# Side-chain changes in a nanobody against a bacterial DUF3862 domain-containing protein

An arginine stood out in the binding site of this bacterial DUF3862 domain-containing protein, offering both a positive charge and a long aliphatic stem on a surface made mostly of β-strands. All structures and all shifts in binding described here were computed, and none was measured.

Target sequence: MKHILLGGLIALLLTGCGKLNRENYDKLKMGISYAEASSILGKAERCDDALGTTSCIWGDEGKNIKIRFIADKATFFSSEGIN

Starting nanobody (VHH): EVQLVESGGGVVQPGGSLRLSCAASGFTFSDYYMYWYRQAAGIERELIASILPGGDTVYVDSVKGRFTISRDNSENTMYLQMNSLRAEDTGLYYCARERGPLGELIFQQRGDGLYWGQGTLVTVSS

Structure prediction before any mutation:
């Protein structure tokens, strides 16, 4: 069935949602890159870029991690719903 | 009424030094991320450096080791010490303040989302 490959890809994408937890949040360190943050949290739901700064959010309104990057170095972290 | 006033620009020879100042008023200076940007003729403003409320600094690679950003919270002033200047450092230098204070992460809505000074001109020529 052609859908076996699609099912595998969908399952991998869905497992990324479970990465918004305290253990992973505590791995985030000042100065990490987006690529490093993404290796911990998966792909951000949204990023807004402006003039060498980037603000990214993982998750949604009730459960999220937000990171600000300046010149691709994390300088600010916040979380909601992550205990 | 946020105000940012840059000063200290001028004409210098390659290899020279300048110190820029950004005098801030109208907000609690110590609570905000602050930035230096520059703009050469015909290109977009580019980030050079940032200084966080706690004093940590971030630099783009093209200026790292040559430029030093600092802040004096008691004087509401940010500085940029520029050493080993090159012709490609020529441009209009802007200080900028982050849109919200420490602990607030503000996504870009429309426009640039930062508060800007008027700029101070740096010319590096032989």
């Amino acid at each position: 069935m052609k859908h076996i490959l699609l099912g595998g890809l969908i399952a991998l994408l869905l497992t990324g949602c479970g990465k918004l937890n305290r253990e992973n949040y505590d791995k985030l360190k000042m100065g990490i890159s987006y690529a490093e943050a993404s290796s911990i949290l998966g792909k951000a739901e949204r990023c807004d870029d402006a003039l060498g700064t980037t603000s990214c959010i993982w998750g949604d309104e009730g459960k999220n991690i937000k990171i600000r990057f300046i010149a691709d170095k994390a300088t600010f972290f916040s979380s909601e719903g992550i205990n | 009424e946020v105000q940012l006033v840059e000063s200290g620009g001028g004409v210098v020879q390659p290899g020279g030094s300048l110190r820029l100042s950004c005098a801030a008023s109208g907000f609690t200076f110590s609570d905000y991320y602050m930035y230096w940007y520059r703009q050469a003729a015909g290109i977009e403003r580019e980030l050079i450096a940032s200084i966080l409320p706690g004093g940590d600094t971030v630099y783009v690679d093209s200026v790292k080791g040559r430029f030093t950003i600092s802040r004096d919270n008691s004087e509401n002033t940010m500085y940029l010490q520029m050493n080993s200047l090159r012709a490609e450092d020529t441009g209009l230098y802007y200080c900028a303040r982050e849109r919200g204070p420490l602990g607030e992460l503000i996504f870009q809505q429309r426009g640039d989302g930062l508060y800007w000074g008027q700029g101070t001109l740096v010319t590096v020529s032989s």

Residues were numbered sequentially along each chain, not by an antibody scheme. In the starting model that arginine, target Arg68, formed a salt bridge with Glu98 of the binder's CDR3 loop. CDR1 and CDR2 gathered around target Ile70 and Thr75, while framework residues met the target loop at Leu51 and Gly52. Each step was compared with the parent sequence, meaning the best design up to that point.

## L105E and Q108F

According to the prediction, the L105E and Q108F variant bound better than the starting design, and it became the parent sequence. In CDR3, Leu105 had rested against target Ser55, Lys66, Arg68 and Phe76, whereas Glu105 found no lasting partner. Position 108 went the other way, from an unengaged glutamine to a phenylalanine lying across target Arg46, Asp48 and Ile57. The new ring plausibly outweighed the lost leucine, although the changes were not tested separately.

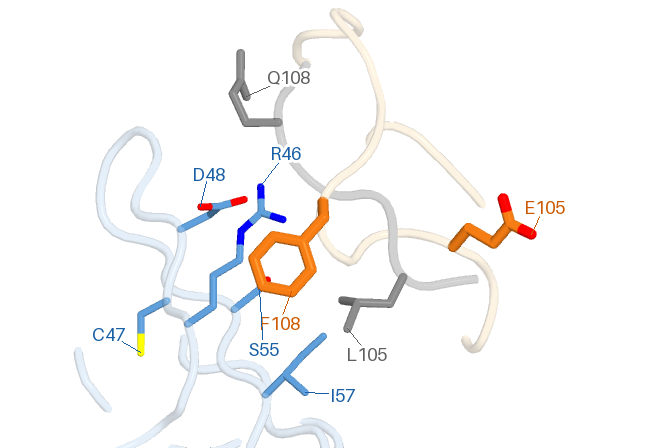
L105E and Q108F near target Arg46, Asp48 and Ile57, with old side chains in gray, new ones in orange and target residues in blue. In every panel, a dashed line is a polar contact in that particular model; the text goes by what most predictions agree on, which may be fewer bonds.

## L52S and I106E

When L52S and I106E were made, predicted binding went down, and neither was kept. Leu52 in CDR2 had touched target Thr75, while the smaller serine met Met30. Ile106 in CDR3 had leaned on target Arg68, but glutamate made no stable contact despite its complementary charge. The binder also shifted, and its Tyr35 lost a hydrogen bond to Arg68.

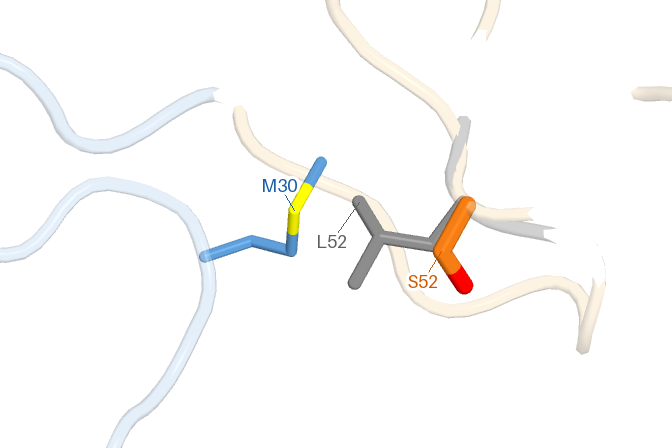
L52S beside target Met30, with the old binder laid onto the new pose.

## Y33S and S50W

The binder with Y33S and S50W was predicted to be a far weaker hit than the parent sequence. Tyr33 in CDR1 and Ser50 in CDR2 had both contacted target Ile70, and the tyrosine had also hydrogen-bonded to the backbone of target Thr75. The variant could not be placed reliably, so loss of the ring and crowding by tryptophan remained only possible causes.

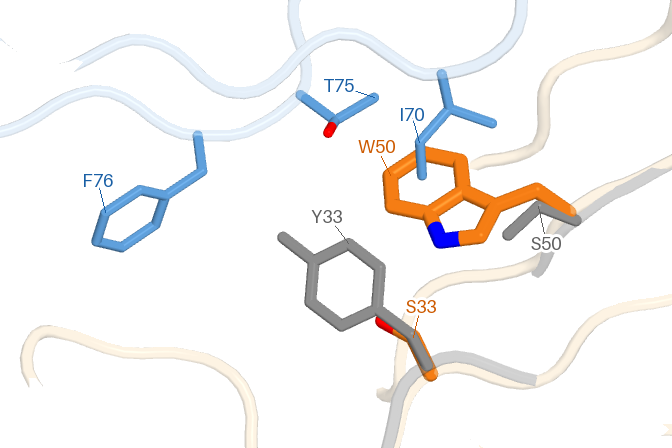
Y33S and S50W laid onto the parent pose, near target Ile70, Thr75 and Phe76.

## R99Q and G103Y

In the prediction, the R99Q and G103Y variant bound far worse than the parent sequence. In CDR3, Arg99 had sat near the like charge of target Arg68, and Gly103 had grazed target Phe76. No dependable complex emerged. Removing a repulsion might have been expected to help, but the loop may have needed that arginine, or glycine's flexibility, to take its shape.

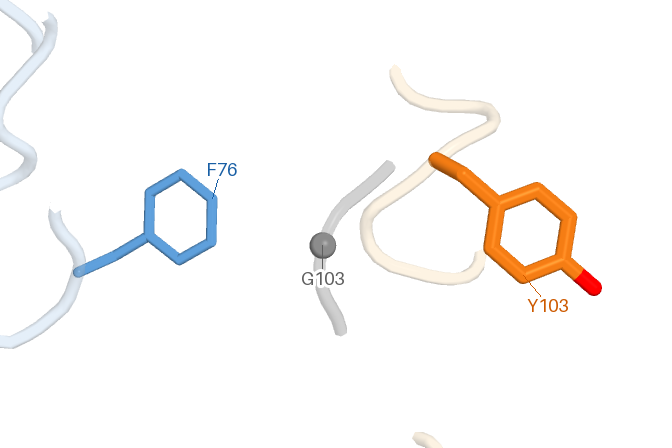
G103Y laid onto the parent pose, beside target Phe76.

## R99D and I106S

With R99D and I106S, computed binding fell sharply. Aspartate at binder position 99 could in principle have attracted target Arg68, while serine removed the branched hydrocarbon with which binder Ile106 had met that residue. The binding geometry became uncertain. Neither replacement of Arg99 had brought a net benefit, though each came with a second change.

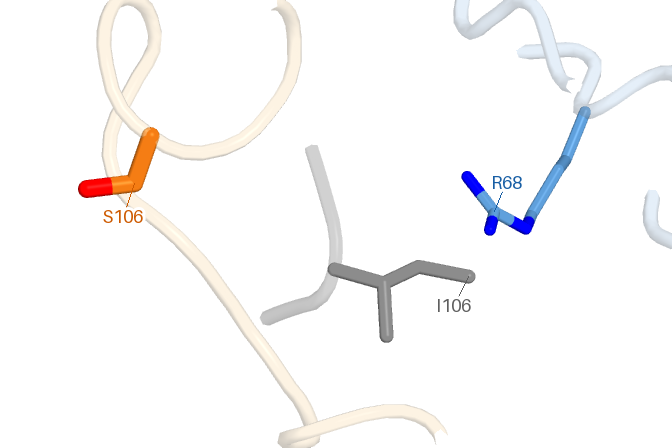
I106S laid onto the parent pose, beside target Arg68.

## Y35N and F108M

The binder carrying Y35N and F108M was modelled as a much weaker hit than the parent sequence. Tyr35 in CDR1 had contacted target Thr53 and Ile70 and hydrogen-bonded to Arg68, while binder Phe108 had covered target Arg46, Asp48 and Ile57. Neither replacement held a contact, and the binder moved. Asparagine was probably too short, and methionine a poor substitute for a flat ring.

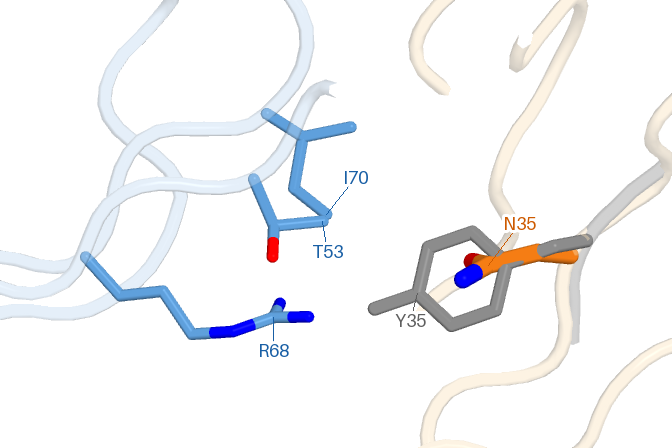
Y35N among target Thr53, Arg68 and Ile70.

## F107S and F108R

The F107S and F108R variant was predicted to bind far worse than the parent sequence. Binder Phe107 had lain against target Ser55, Lys66, Ile67, Arg68 and Phe76, next to the patch covered by binder Phe108. With both rings replaced by polar side chains, no trustworthy arrangement was found. This suggested that the strands, although rich in charged residues, favored nonpolar cover here.

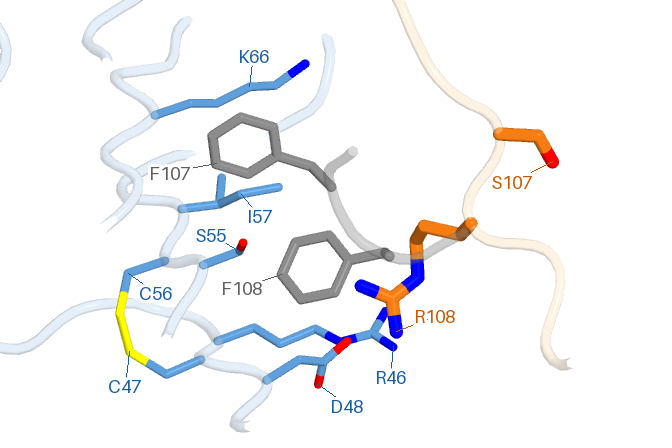
F107S and F108R laid onto the parent pose, near target Arg46, Asp48, Ser55, Ile57 and Lys66.

## F107M and F108Y

Making F107M and F108Y lowered predicted binding steeply. Of the target partners of binder Phe107, methionine retained only Lys66. Binder Tyr108 merely brushed target Ser55 and no longer covered Arg46, Asp48 or Ile57. Even these conservative changes thus stripped away most of the pair's packing, implying that shape mattered as well as hydrophobicity.

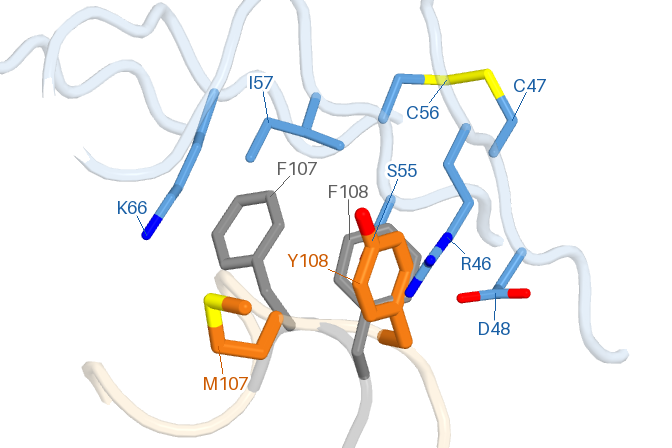
F107M and F108Y near target Arg46, Ser55, Ile57 and Lys66.

## Y33H and I106E

The binder with Y33H and I106E was a weaker predicted hit than the parent sequence. Binder His33 only skimmed target Ile70 and Thr75, apparently too short to reproduce tyrosine's hydrogen bond to the backbone. Binder Glu106 again failed to engage target Arg68, and binder Tyr35 again lost its hydrogen bond to that residue. Either change could have been responsible.

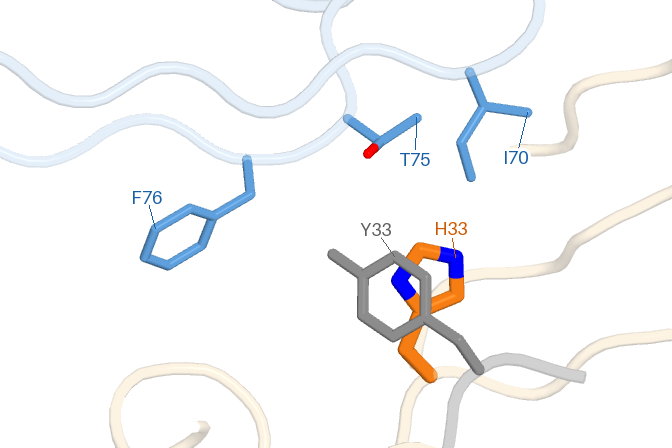
Y33H beside target Ile70, Thr75 and Phe76.

## E105I and G113W

According to the prediction, the E105I and G113W variant bound better than the parent sequence, and both changes were carried forward. Two CDR3 positions without stable contacts now had them: Ile105 met target Phe76, and Trp113 settled against target Ala50 and Thr53. The backbone of binder Ile106 gained a hydrogen bond to target Arg68 as binder Tyr35 lost its own. Added nonpolar burial at either position was a likely source of the gain.

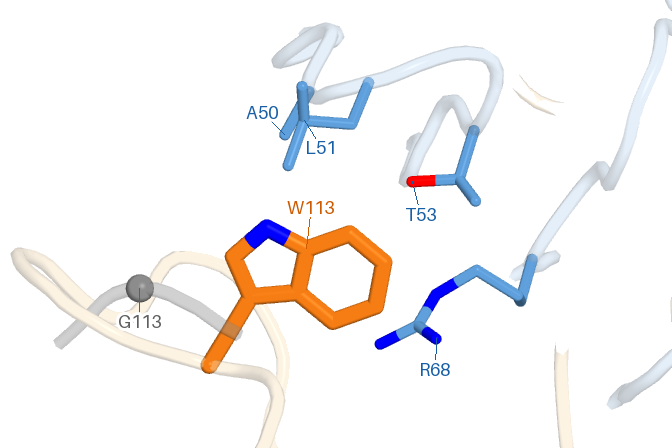
G113W near target Ala50, Leu51, Thr53 and Arg68.

## L52N and I106L

When L52N and I106L were introduced, modelled binding dropped far below that of the new parent sequence. Binder Leu52 had contacted target Thr75, and binder Ile106 had held target Arg68 through its backbone. The variant had no well-defined placement. Both polar replacements of Leu52 had now accompanied losses, consistent with a nonpolar preference, but each was paired with a change at position 106.

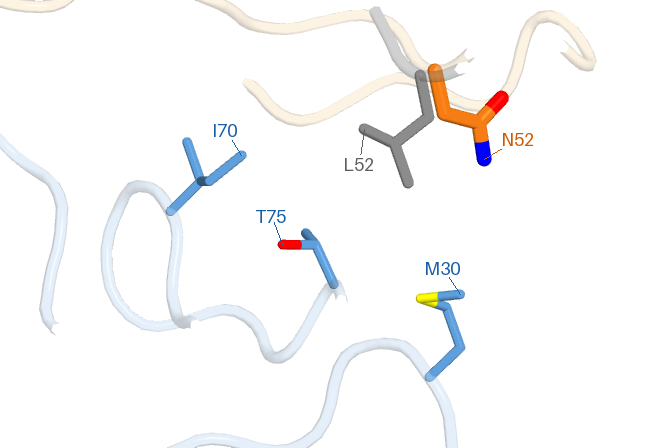
L52N laid onto the parent pose, near target Met30, Ile70 and Thr75.

## S50Y and F108K

The binder with S50Y and F108K was computed to be a far weaker hit than the parent sequence. Binder Ser50 had sat against target Ile70, and binder Phe108 had spanned target Arg46, Asp48, Ser55, Cys56 and Ile57. The resulting complex was too uncertain to interpret. Tyrosine, like tryptophan earlier, may have overfilled the serine's space, while lysine would have traded a ring for positive charge near Arg46.

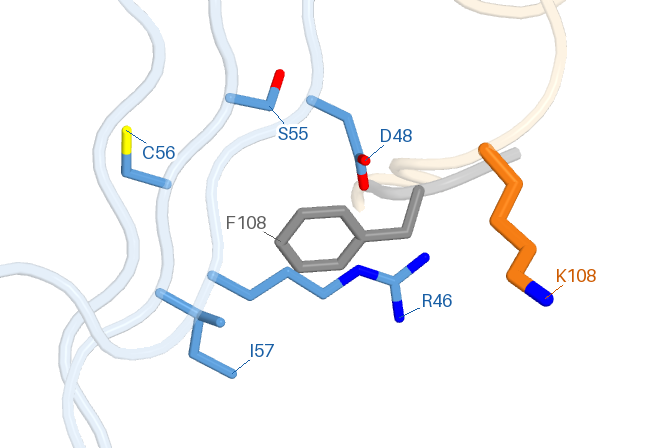
F108K near target Arg46, Asp48, Ser55, Cys56 and Ile57.

## V58N and L102M

The prediction had the V58N and L102M variant binding far worse than the parent sequence. Val58 in CDR2 had rested on target Ile70, and Leu102 in CDR3 on target Phe76. Asparagine would be a poor match for isoleucine's hydrocarbon, but without a reliable model of the variant, the contacts did not explain so large a loss.

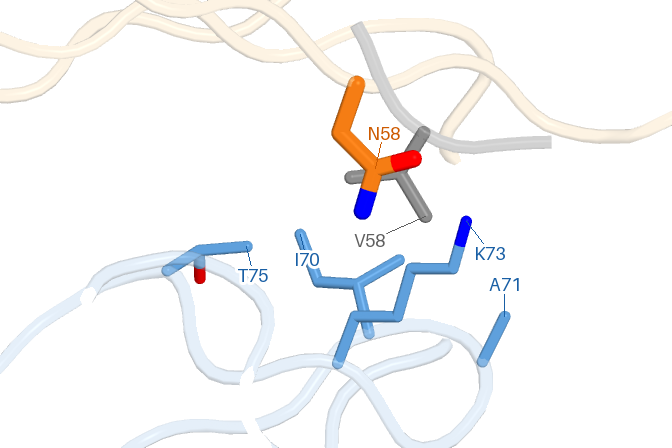
V58N near target Ile70, Ala71, Lys73 and Thr75.

## Y35L and F108L

With Y35L and F108L, predicted binding declined greatly. Binder Leu35 gave up tyrosine's contact with target Ile70 and scarcely reached Thr53. Binder Leu108 kept only a glancing touch on target Asp48, and the hydrogen bond between binder Ile106 and target Arg68 disappeared. Leucine preserved nonpolar character but seemingly lacked the reach and breadth of the rings.

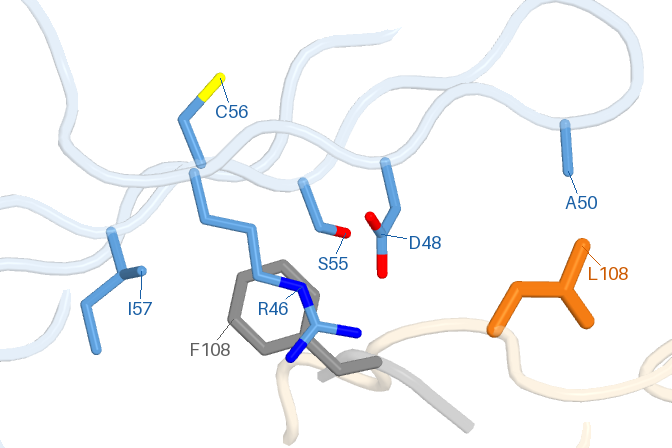
F108L near target Arg46, Asp48, Ser55 and Ile57.

## D56Y and W113M

The binder with D56Y and W113M was a stronger predicted hit than the parent sequence and replaced it. In CDR2, Asp56 had hardly reached target Met30, whereas Tyr56 lay against it, a pairing that suits aromatic rings and methionine. Binder Met113 lost tryptophan's contacts with target Ala50 and Thr53, and target Arg68 switched its hydrogen bond from binder Ile106 back to Tyr35. The contacts pointed to Tyr56 as the helpful change, though it was not isolated.

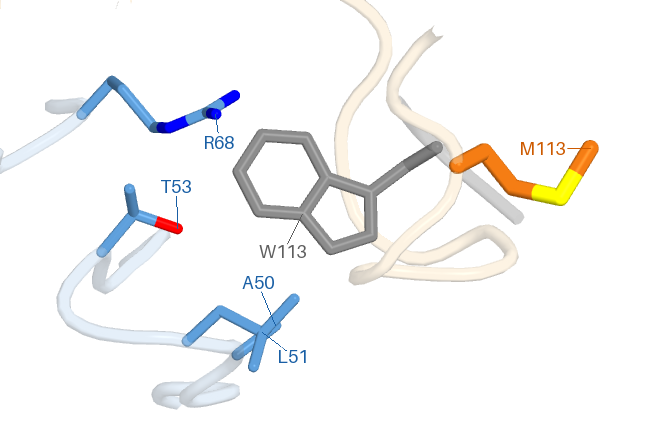
W113M near target Ala50, Leu51, Thr53 and Arg68.

## Y56D and E98D

According to the prediction, the Y56D and E98D variant bound worse than the parent sequence and was set aside. Restoring binder Asp56 reduced the contact with target Met30 to a marginal one. Binder Asp98 preserved the salt bridge to target Arg68, but binder Leu102 and Phe107 both lost packing. The result fitted a useful role for Tyr56 without excluding a cost from the shorter acid.

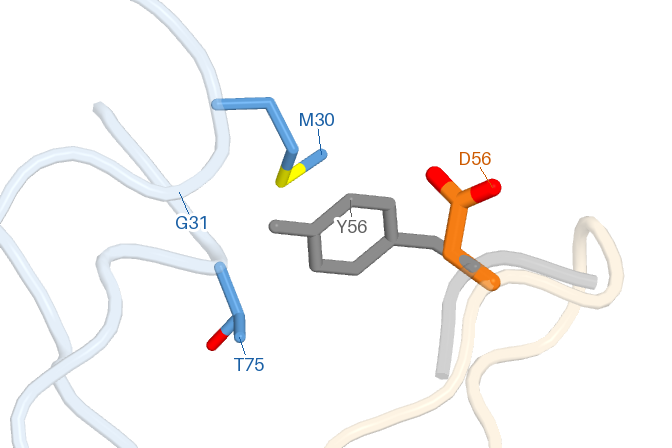
Y56D beside target Met30, Gly31 and Thr75.

## F108W and D112A

After F108W and D112A, computed binding stayed about level, and the parent sequence was retained. Binder Trp108 still covered target Arg46 and Ile57, though no longer Asp48, Ser55 or Cys56. Binder position 112 lay at the fringe of target Ala50 and Leu51 with either side chain. A ring that stayed on Arg46 and Ile57, as tyrosine had not, appeared to be sufficient.

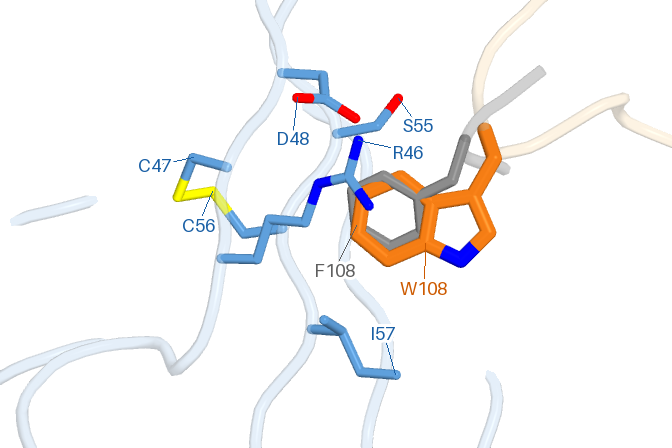
F108W near target Arg46, Asp48, Ser55 and Ile57.

## Q109D and M113W

The binder with Q109D and M113W was predicted to be a stronger hit than the parent sequence, and both changes were kept. Neither old CDR3 residue had held a contact. Trp113 now lay against target Ala50, Leu51 and Thr53, while Asp109 lightly touched target Arg46 and Asp48. New hydrogen bonds joined the backbones of binder Ile106 and Phe107 to target Arg68 and Ser55, respectively, and binder Arg110 to the backbone of target Asp48. Although binder Tyr35 released Arg68, the pair seemed to seat CDR3 more closely.

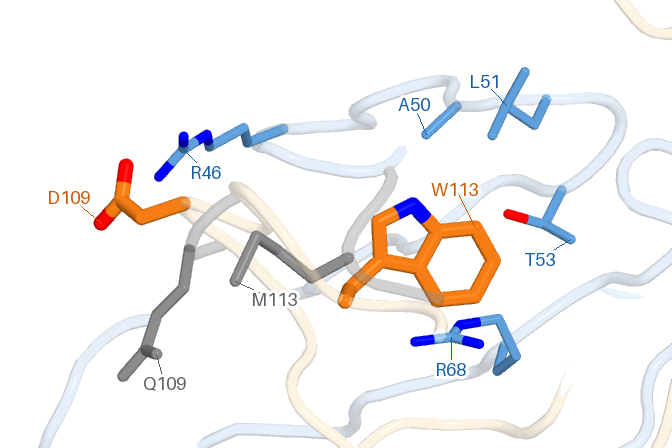
Q109D and M113W near target Arg46, Ala50, Leu51, Thr53 and Arg68.

## D56Y, L105I, Q108F, Q109D and G113W together

This variant ranked best overall. It differed from the start at five positions, had a confidently modelled interface and was predicted to bind far better.

Final sequence: EVQLVESGGGVVQPGGSLRLSCAASGFTFSDYYMYWYRQAAGIERELIASILPGGYTVYVDSVKGRFTISRDNSENTMYLQMNSLRAEDTGLYYCARERGPLGEIIFFDRGDWLYWGQGTLVTVSS

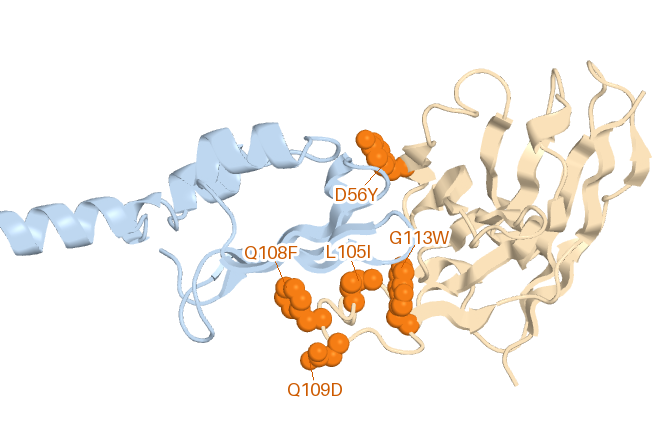
The whole final complex, with the target in pale blue, the binder in pale orange and the side chains that differ from the start as orange spheres.

## What the predictions favored

The predictions favored broad nonpolar cover of the target's strands, secured by a few polar links. In CDR3, that meant Phe107 over target Ser55, Lys66 and Arg68, phenylalanine or tryptophan at 108 over target Arg46 and Ile57, and Leu102 and Ile105 beside target Phe76. Binder Trp113 added cover at target Ala50 to Thr53, although one improved variant lacked it. Target Arg68 was met by binder Glu98 and the backbone of Ile106.

Elsewhere, the preferred binder surrounded target Ile70 with Tyr33, Tyr35, a small Ser50 and Val58, and placed Leu52 and Tyr56 against target Met30 and Thr75. Framework Tyr37, Leu47 and Trp116 met the target's Leu51 and Gly52 loop but were never varied.

The predictions disfavored nonaromatic residues at binder positions 107 and 108, smaller residues at 33 and 35, bulk at 50, polar residues at 52, 58 and 106, and an extra acid at 99. Because changes always came in pairs, these single-position preferences remained inferences.